Design review of a nanobody against YbaB

The target was the nucleoid-associated protein YbaB from Actinomycetes.

Target sequence: MTAPQESAEQPAVAPNAARSTRYAAEAALVARNVATIERVQQTLRDLRKKWASIDVHMESAEGDVQLSVNHHGRLMSLSLAPGCTTRYTNEGLEQVISTTLQAAVADAYAEREVIEQHAEEAAREAAKLLDNLQ

Starting nanobody, numbered sequentially along the chain: QVQLVESGGGLVQAGGSLRLSCAASGFTFGILRAWWYRQAPGKEREWVAAIQWQRGKTWYADSVKGRFTISRDNAKNTVYLQMNSLKPEDTAVYYCNVLALTPPGSYGRYWGQGTQVTVSA

In silico complex, binder last:
Amino acid sequence: MTAPQESAEQPAVAPNAARSTRYAAEAALVARNVATIERVQQTLRDLRKKWASIDVHMESAEGDVQLSVNHHGRLMSLSLAPGCTTRYTNEGLEQVISTTLQAAVADAYAEREVIEQHAEEAAREAAKLLDNLQ
Amino acid sequence: QVQLVESGGGLVQAGGSLRLSCAASGFTFGILRAWWYRQAPGKEREWVAAIQWQRGKTWYADSVKGRFTISRDNAKNTVYLQMNSLKPEDTAVYYCNVLALTPPGSYGRYWGQGTQVTVSA
């Protein structure tokens, strides 16, 4: 049982040689597409790890308040220099802590923005590949 | 208001080096983070490098990693981009951008005017 004519426009080439060449070309295309998809997937995995590992450390102007926030902007650590409760009023210390925390949160969100831009670039690259496979 | 002035662009042969500067002036309580972006003709603007101001942590786009170095001078409110081993593909307008705290206590992103870098083969 021979396959129907592969195409009426096919040149007069040995059928097995023509099919073998076509299969090799198709296999090479599939391999390239798989490699590209894997590269994009690895890029996205690496970006997710960077996103999850965001750890922004910030200190106040005088160095009396040191703190850190994570990728959600949550306070993860807070350290006060010795003598802070003597050098500051309660209201003054609250203000320095609040200001330092606001800076840390703003900085963490800015770091997320860079990673999100990379992820968007990777997603656009994948979308172009899928469009080309149509 | 915060004003950013880029300088150091120009024409350079492939394999050459340039150092870009971005000096911040105006009213600011401090810079939190700075970036370099670039935009080639007919392409979208892309980020190149970033630096976290206080601790100096840096990030680079894969296309420039190992060739470009971002740095800052806190005393001068200036961010730098040292560009080595330049390629024709690096030809673009380079923009700096900063996240800074300005009165009345909100954070803003401020852009410079851009400086042209042209790398000839």
């Amino acid at each position: 049982m021979t396959a129907p004519q592969e195409s009426a426009e096919q040149p007069a080439v040995a059928p097995n040689a023509a099919r073998s060449t076509r299969y090799a070309a198709e296999a090479a295309l599939v391999a390239r597409n798989v490699a590209t998809i894997e590269r994009v997937q690895q890029t996205l995995r690496d970006l997710r790890k960077k996103w999850a590992s965001i750890d922004v450390h910030m200190e106040s102007a005088e160095g009396d308040v040191q703190l850190s926030v994570n990728h959600h902007g949550r306070l993860m650590s807070l350290s006060l220099a010795p003598g802070c409760t003597t050098r500051y009023t309660n209201e003054g210390l609250e203000q320095v802590i609040s200001t330092t925390l606001q800076a840390a949160v703003a900085d963490a969100y800015a770091e997320r923005e860079v990673i999100e831009q990379h992820a968007e670039e990777a997603a656009r690259e994948a979308a172009k590949l899928l469009d080309n496979l149509q | 208001q915060v004003q950013l002035v880029e300088s150091g662009g120009g024409l350079v042969q492939a394999g050459g080096s340039l150092r870009l500067s971005c000096a911040a002036s105006g009213f600011t309580f401090g810079i939190l983070r700075a970036w370099w972006y670039r935009q080639a003709p007919g392409k979208e603007r892309e980020w190149v490098a970033a630096i976290q101001w206080q601790r100096g942590k840096t990030w680079y786009a894969d296309s420039v990693k190992g060739r470009f170095t971002i740095s800052r001078d806190n005393a001068k409110n200036t961010v730098y981009l040292q560009m080595n081993s330049l390629k024709p593909e690096d030809t673009a307008v380079y923009y700096c951008n900063v996240l800074a705290l300005t009165p009345p206590g909100s954070y803003g992103r401020y852009w410079g005017q851009g400086t042209q870098v042209t790398v000839s083969a």

All structures and binding effects were computed rather than measured.

1. With R to S at position 55, L to N at 99 and R to L at 109, the binder was predicted to bind far worse. In the baseline, these residues had touched target H57, touched A106 and formed a salt bridge with E113, respectively. The mutant had no reliable pose, so the cost could not be apportioned.

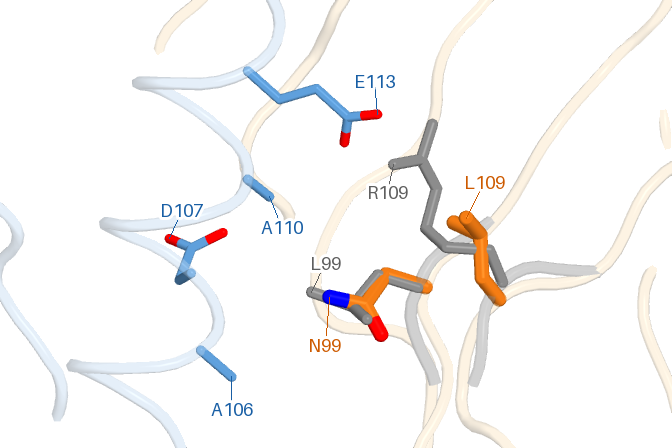
L to N at 99 and R to L at 109, overlaid on the baseline pose near target A106, D107, A110 and E113, with old side chains gray, new ones orange and target residues blue. Each close-up shows one of several predicted models, with close polar atoms joined by dashes; the text follows the consensus of the predictions, so the two can differ.

2. Replacing W to I at position 35, K to R at 57 and Y to W at 107 was likely very detrimental to binding. Binder W35 had covered target A110 and V114, Y107 had lain against Q102, A103 and A106, and K57 had no steady contact. The mutant could not be placed confidently, perhaps because both aromatic contacts were reshaped.

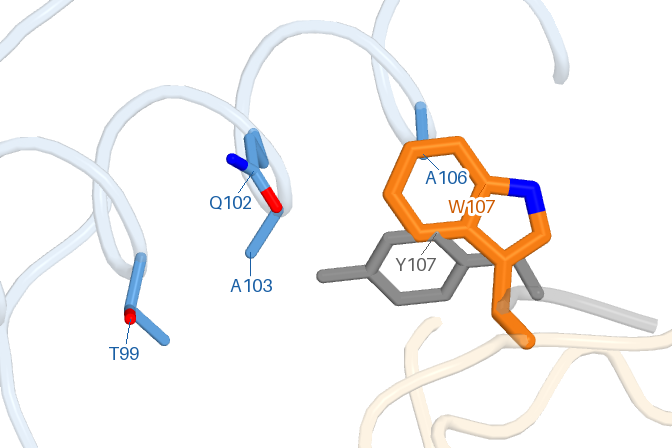
Y to W at 107, overlaid on the baseline pose near target T99, Q102, A103 and A106.

3. Grafting Q to R at position 54 and R to E at 109 onto the baseline greatly loosened its predicted grip. Binder Q54 had touched target M58 and hydrogen-bonded to the E59 backbone. The mutant's pose was uncertain, but reversing the charge at 109 could have turned attraction to target E113 into repulsion.

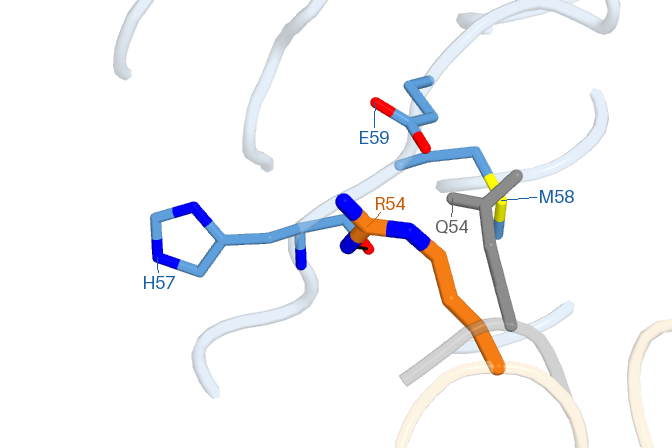
Q to R at 54, with target H57, M58 and E59.

4. With Q to G at position 54, the binder ended up worse in predicted binding. Glycine, lacking a side chain, lost the contacts with target M58 and E59, and the pose shifted. Binder W47, W59 and Y60 gained contacts with target Q117, V114 and H118, respectively, but W35 left V114 and R55 left H57. The glutamine had probably helped steady this pose.

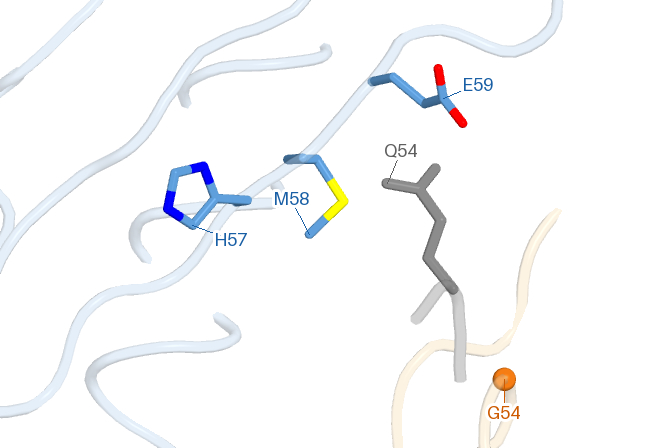
Q to G at 54, with target H57, M58 and E59.

5. The combination of R to L at position 33, R to Q at 55 and Y to L at 107 was predicted to be very harmful to binding. Leucine could reproduce neither the salt bridges from binder R33 to target D107 and E111 nor the broad ring of binder Y107. Without a dependable pose, no single cause stood out.

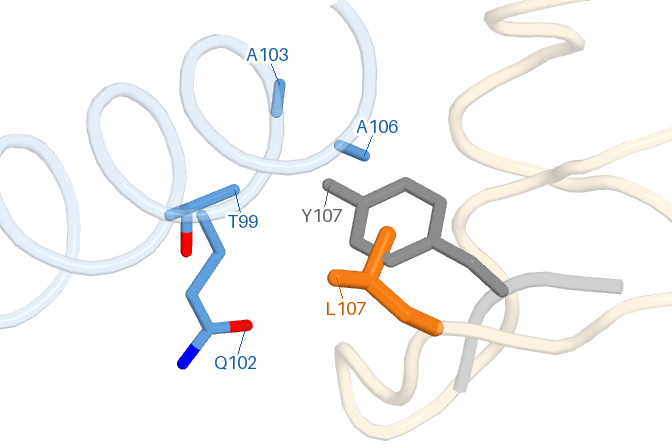
Y to L at 107, with target T99, Q102, A103 and A106.

6. Introducing L to D at position 32 and R to Y at 33 sharply weakened the modelled grip. Binder L32 had rested on target A103, and R33 had paired with D107 and E111. No convincing pose emerged. Adding a negative charge while removing a positive one may have been too much beside these acidic residues.

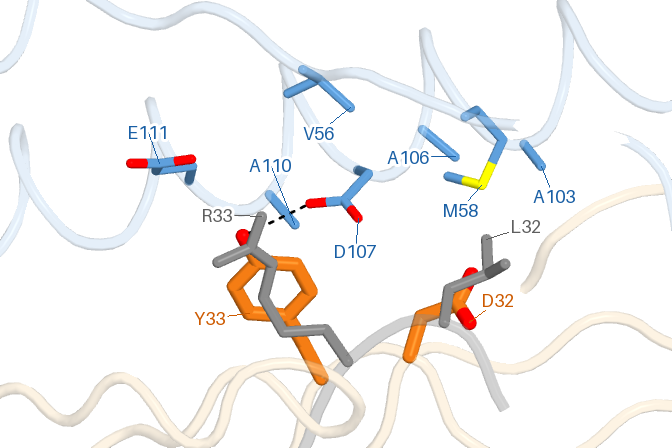
L to D at 32 and R to Y at 33, with target residues including A103, D107 and E111.

7. With Q to E at position 52, the binder was expected to bind worse. This CDR2 glutamine had hydrogen-bonded to target D107, whereas glutamate made no steady contact. It has the same shape but lacks the donor group and probably repelled the aspartate. Binder Q54 also stopped resting against target E59, although W47 reached Q117.

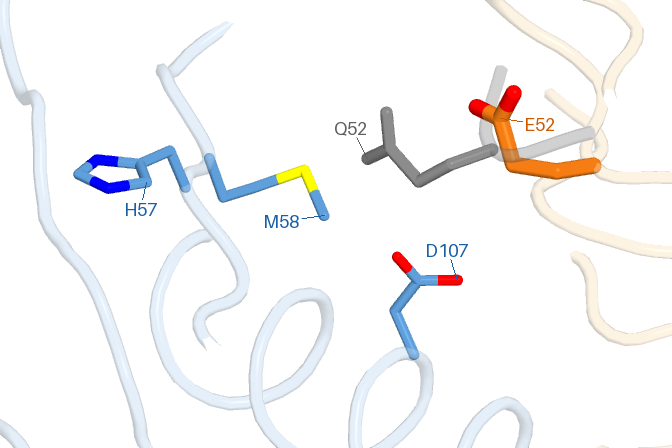
Q to E at 52, with target H57, M58 and D107.

8. Together, L to I at position 32, R to K at 33 and R to I at 109 were likely highly detrimental to binding. The mutant's placement was unreliable. The first two replacements kept their chemical class but changed shape beside target A103, D107 and E111, and the third removed the charge that had paired with E113.

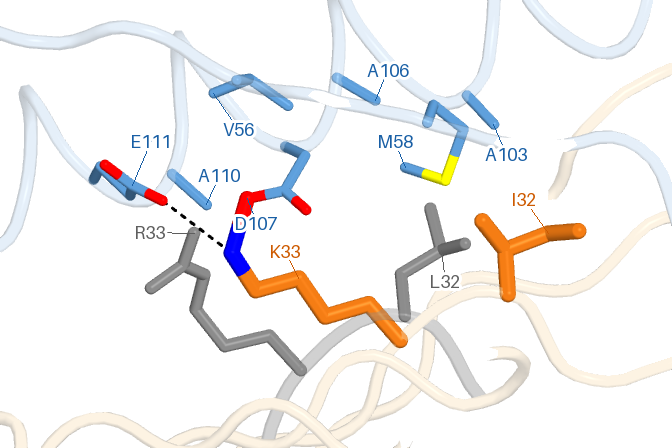
L to I at 32 and R to K at 33, with target residues including A103, D107 and E111.

9. Putting L to K at position 32, Q to L at 54 and Y to R at 107 into the baseline greatly loosened its computed hold. Binder L32 and Y107 had both touched target A103, and Q54 had met M58 and E59. Long charged side chains may have suited the alanine patch poorly, though no trustworthy pose showed this.

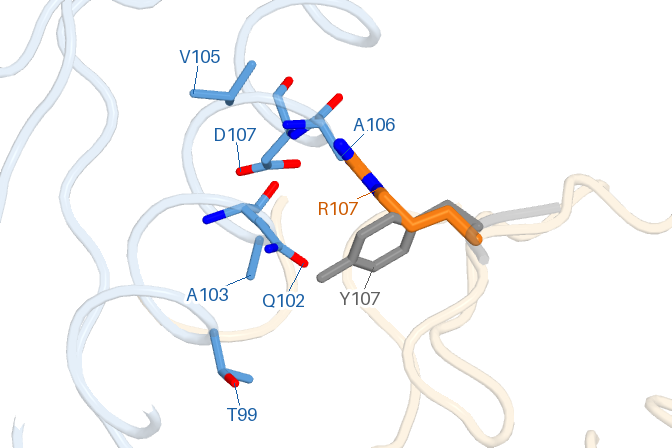
Y to R at 107, overlaid on the baseline pose near target residues including Q102, A103 and A106.

10. With L to E at position 32, predicted binding became far worse. This replacement alone left the binder without a credible pose. Leucine had made a nonpolar contact with target A103, and a carboxylate there would probably be costly to bury and repelled by nearby target D107.

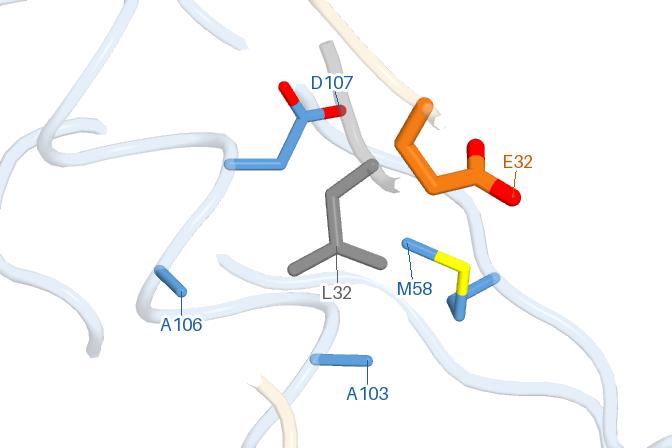
L to E at 32, with target M58, A103, A106 and D107.

11. The set of Q to N at position 52, Q to N at 54 and Y to F at 107 was likely very damaging to binding. It shortened the amides that had met target D107 and E59, and removed the hydroxyl from a tyrosine that had hydrogen-bonded to the target A103 backbone. The pose became uncertain, possibly because several hydrogen bonds were disturbed at once.

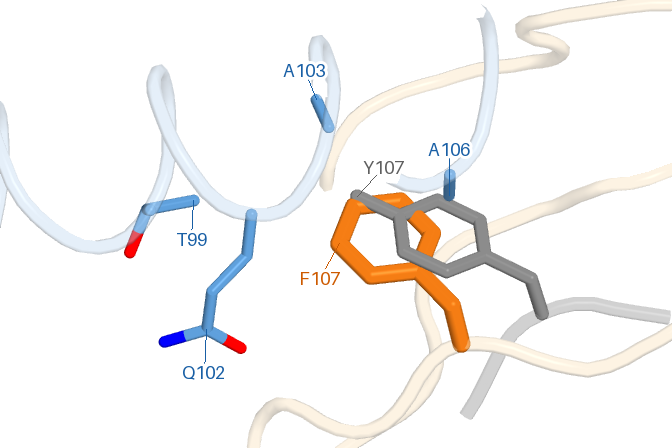
Y to F at 107, with target T99, Q102, A103 and A106.

12. Grafting R to N at position 55 and Y to R at 107 onto the baseline severely weakened its predicted grip. The old side chains had touched target H57 and the patch of Q102, A103 and A106. The mutant could not be positioned reliably. Losing the ring was a plausible cause, but it was not tested alone.

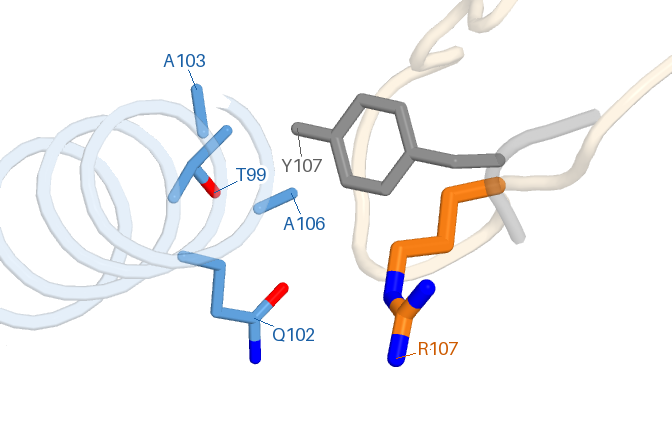
Y to R at 107, with target T99, Q102, A103 and A106.

13. With R to Y at position 33 and S to D at 106, the binder was predicted to bind better, and this mutant became the baseline. Tyrosine gave up the salt bridges and spread across target D107, A110, E111 and V114, while binder D106, replacing a serine without steady contacts, only grazed Q102. Binder L32 gained target A106, and framework Y37 and W47 engaged Q117, although Q54 lost M58 and E59. Broader packing may have outweighed the lost charge pairing, but neither replacement was isolated. The result also pointed to the aspartate at 32 as the likelier problem in mutant 6.

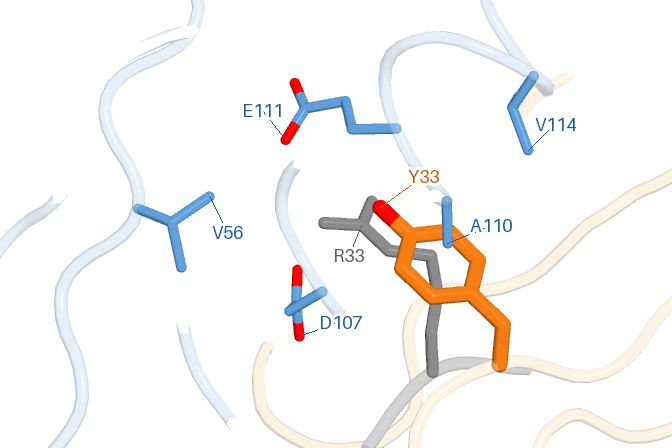
R to Y at 33, with target V56, D107, A110, E111 and V114.

14. The pairing of L to F at position 32 and L to I at 99 was likely very detrimental to binding. Both leucines had touched target A106, and L32 had also touched A103. No dependable pose remained. Both replacements were still hydrophobic, suggesting that bulk or branching mattered on this patch.

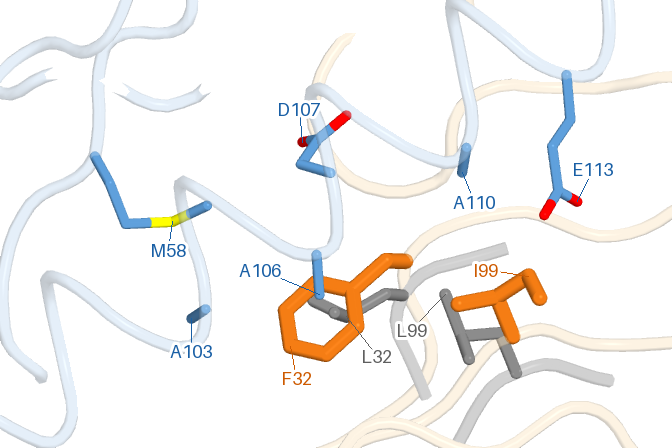
L to F at 32 and L to I at 99, with target residues including A103 and A106.

15. Introducing Q to S at position 52 improved the predicted grip and gave the next baseline. Serine kept the hydrogen bond to target D107 without the glutamine's additional packing there. Binder L32, W47 and Q54 gained contacts with target D107, V114 and M58, respectively, while Y107 lost Q102. A smaller donor may have let its neighbors settle closer.

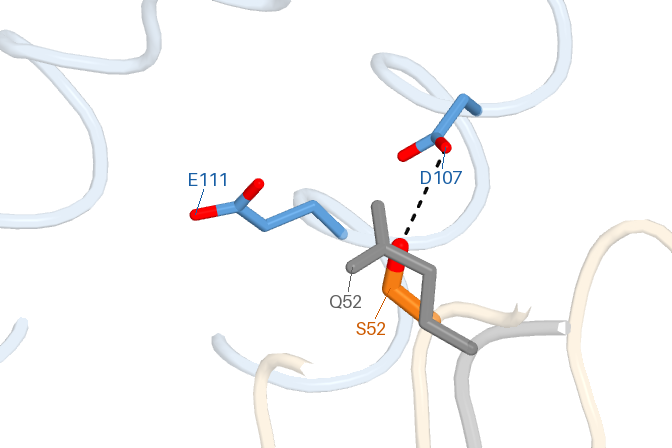
Q to S at 52, with target D107 and E111.

16. With Y to K at position 33, Q to A at 54 and K to S at 57, the binder ended up far worse in predicted binding. The replacements removed the ring on the target helix, the side chain touching target M58, and a salt bridge that binder K57 had by then formed with E111. The pose was too uncertain to separate these losses.

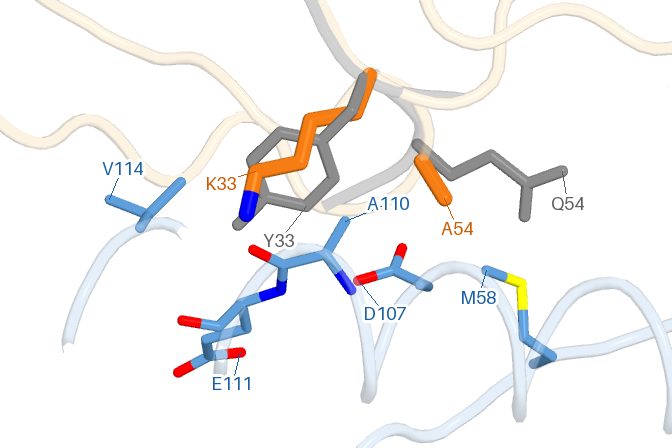
Y to K at 33 and Q to A at 54, overlaid on the baseline pose near target M58, D107, A110, E111 and V114.

17. Combining T to I at position 28, L to N at 32 and R to S at 55 was likely beneficial for binding, and all were carried forward. Like leucine, binder N32 lay against target A106 and D107, but it also hydrogen-bonded to the backbone at A103 and D107. Binder G105 and Y107 gained contacts with target Q102. Position 28 made no steady contact either way, and S55 gave up the arginine's contact with target V56 and its salt bridges to D107 and E111. The new hydrogen bonds may have compensated, though no replacement was tested alone.

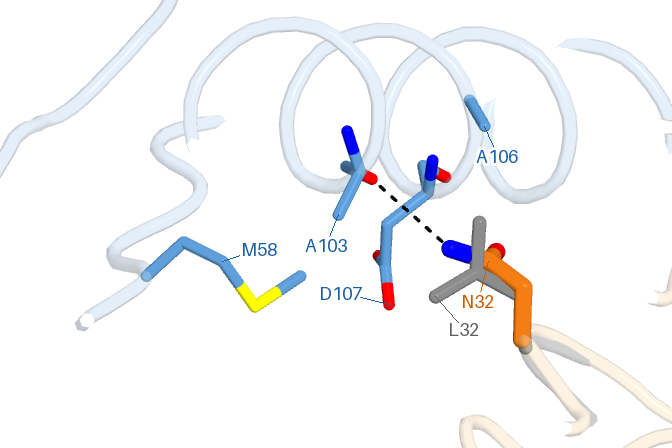
L to N at 32, with target M58, A103, A106 and D107.

18. Grafting Y to K at position 33 onto the baseline greatly loosened its predicted grip. Tyrosine had lain against target D107 and A110, and lysine left no reliable pose despite the acidic surroundings. Since arginine had supported a pose earlier, a broad, flat side chain probably mattered more than positive charge.

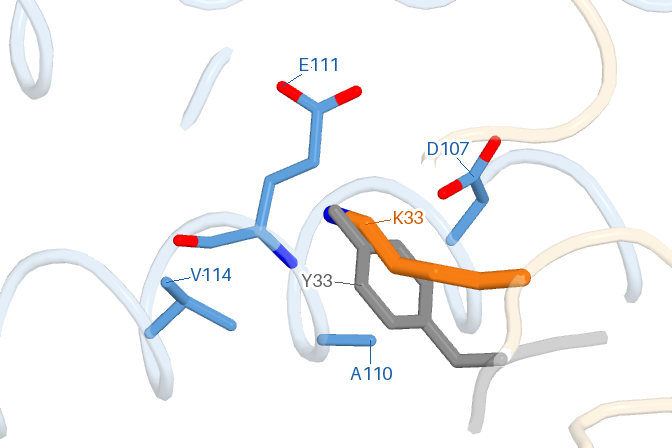
Y to K at 33, with target D107, A110, E111 and V114.

Mutant 17 was the best overall, with a confidently modelled interface and far better predicted binding than the starting nanobody. It carried I28, N32, Y33, S52, S55 and D106.

Final sequence: QVQLVESGGGLVQAGGSLRLSCAASGFIFGINYAWWYRQAPGKEREWVAAISWQSGKTWYADSVKGRFTISRDNAKNTVYLQMNSLKPEDTAVYYCNVLALTPPGDYGRYWGQGTQVTVSA

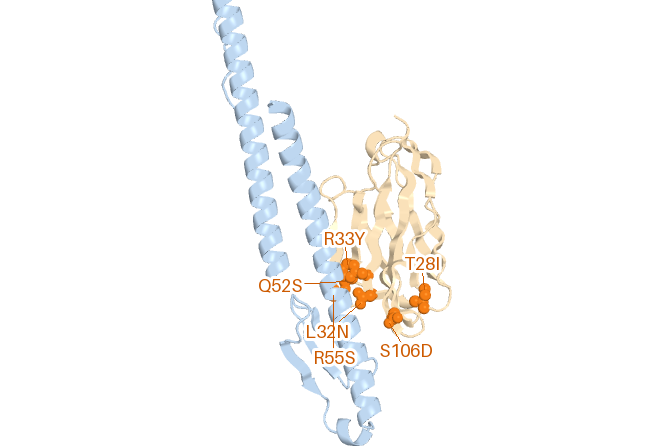
The final complex, with the target pale blue, the binder pale orange and the side chains that differ from the start as orange spheres.

The predictions favored a binder lying along the target helix from Q102 to H118. Aromatic side chains covered much of it: binder Y107 on target Q102, A103 and A106, Y33 on D107 and A110, W35 on A110 and V114, and W47 and W59 around V114. Binder L99 added a nonpolar contact with target A106, and Y37 hydrogen-bonded to Q117.

Around target D107, the predictions favored small neutral hydrogen-bonding residues, namely binder N32 and S52. Positive charges remained at binder K57 and R109, opposite target E111 and E113, while Q54 reached M58. Positions 35, 57, 99, 107 and 109 were changed only in combinations, so their individual preferences stayed uncertain. The clearest things to avoid, each predicted to weaken binding by itself, were glutamate at 32 or 52, lysine in place of Y33, and glycine at 54.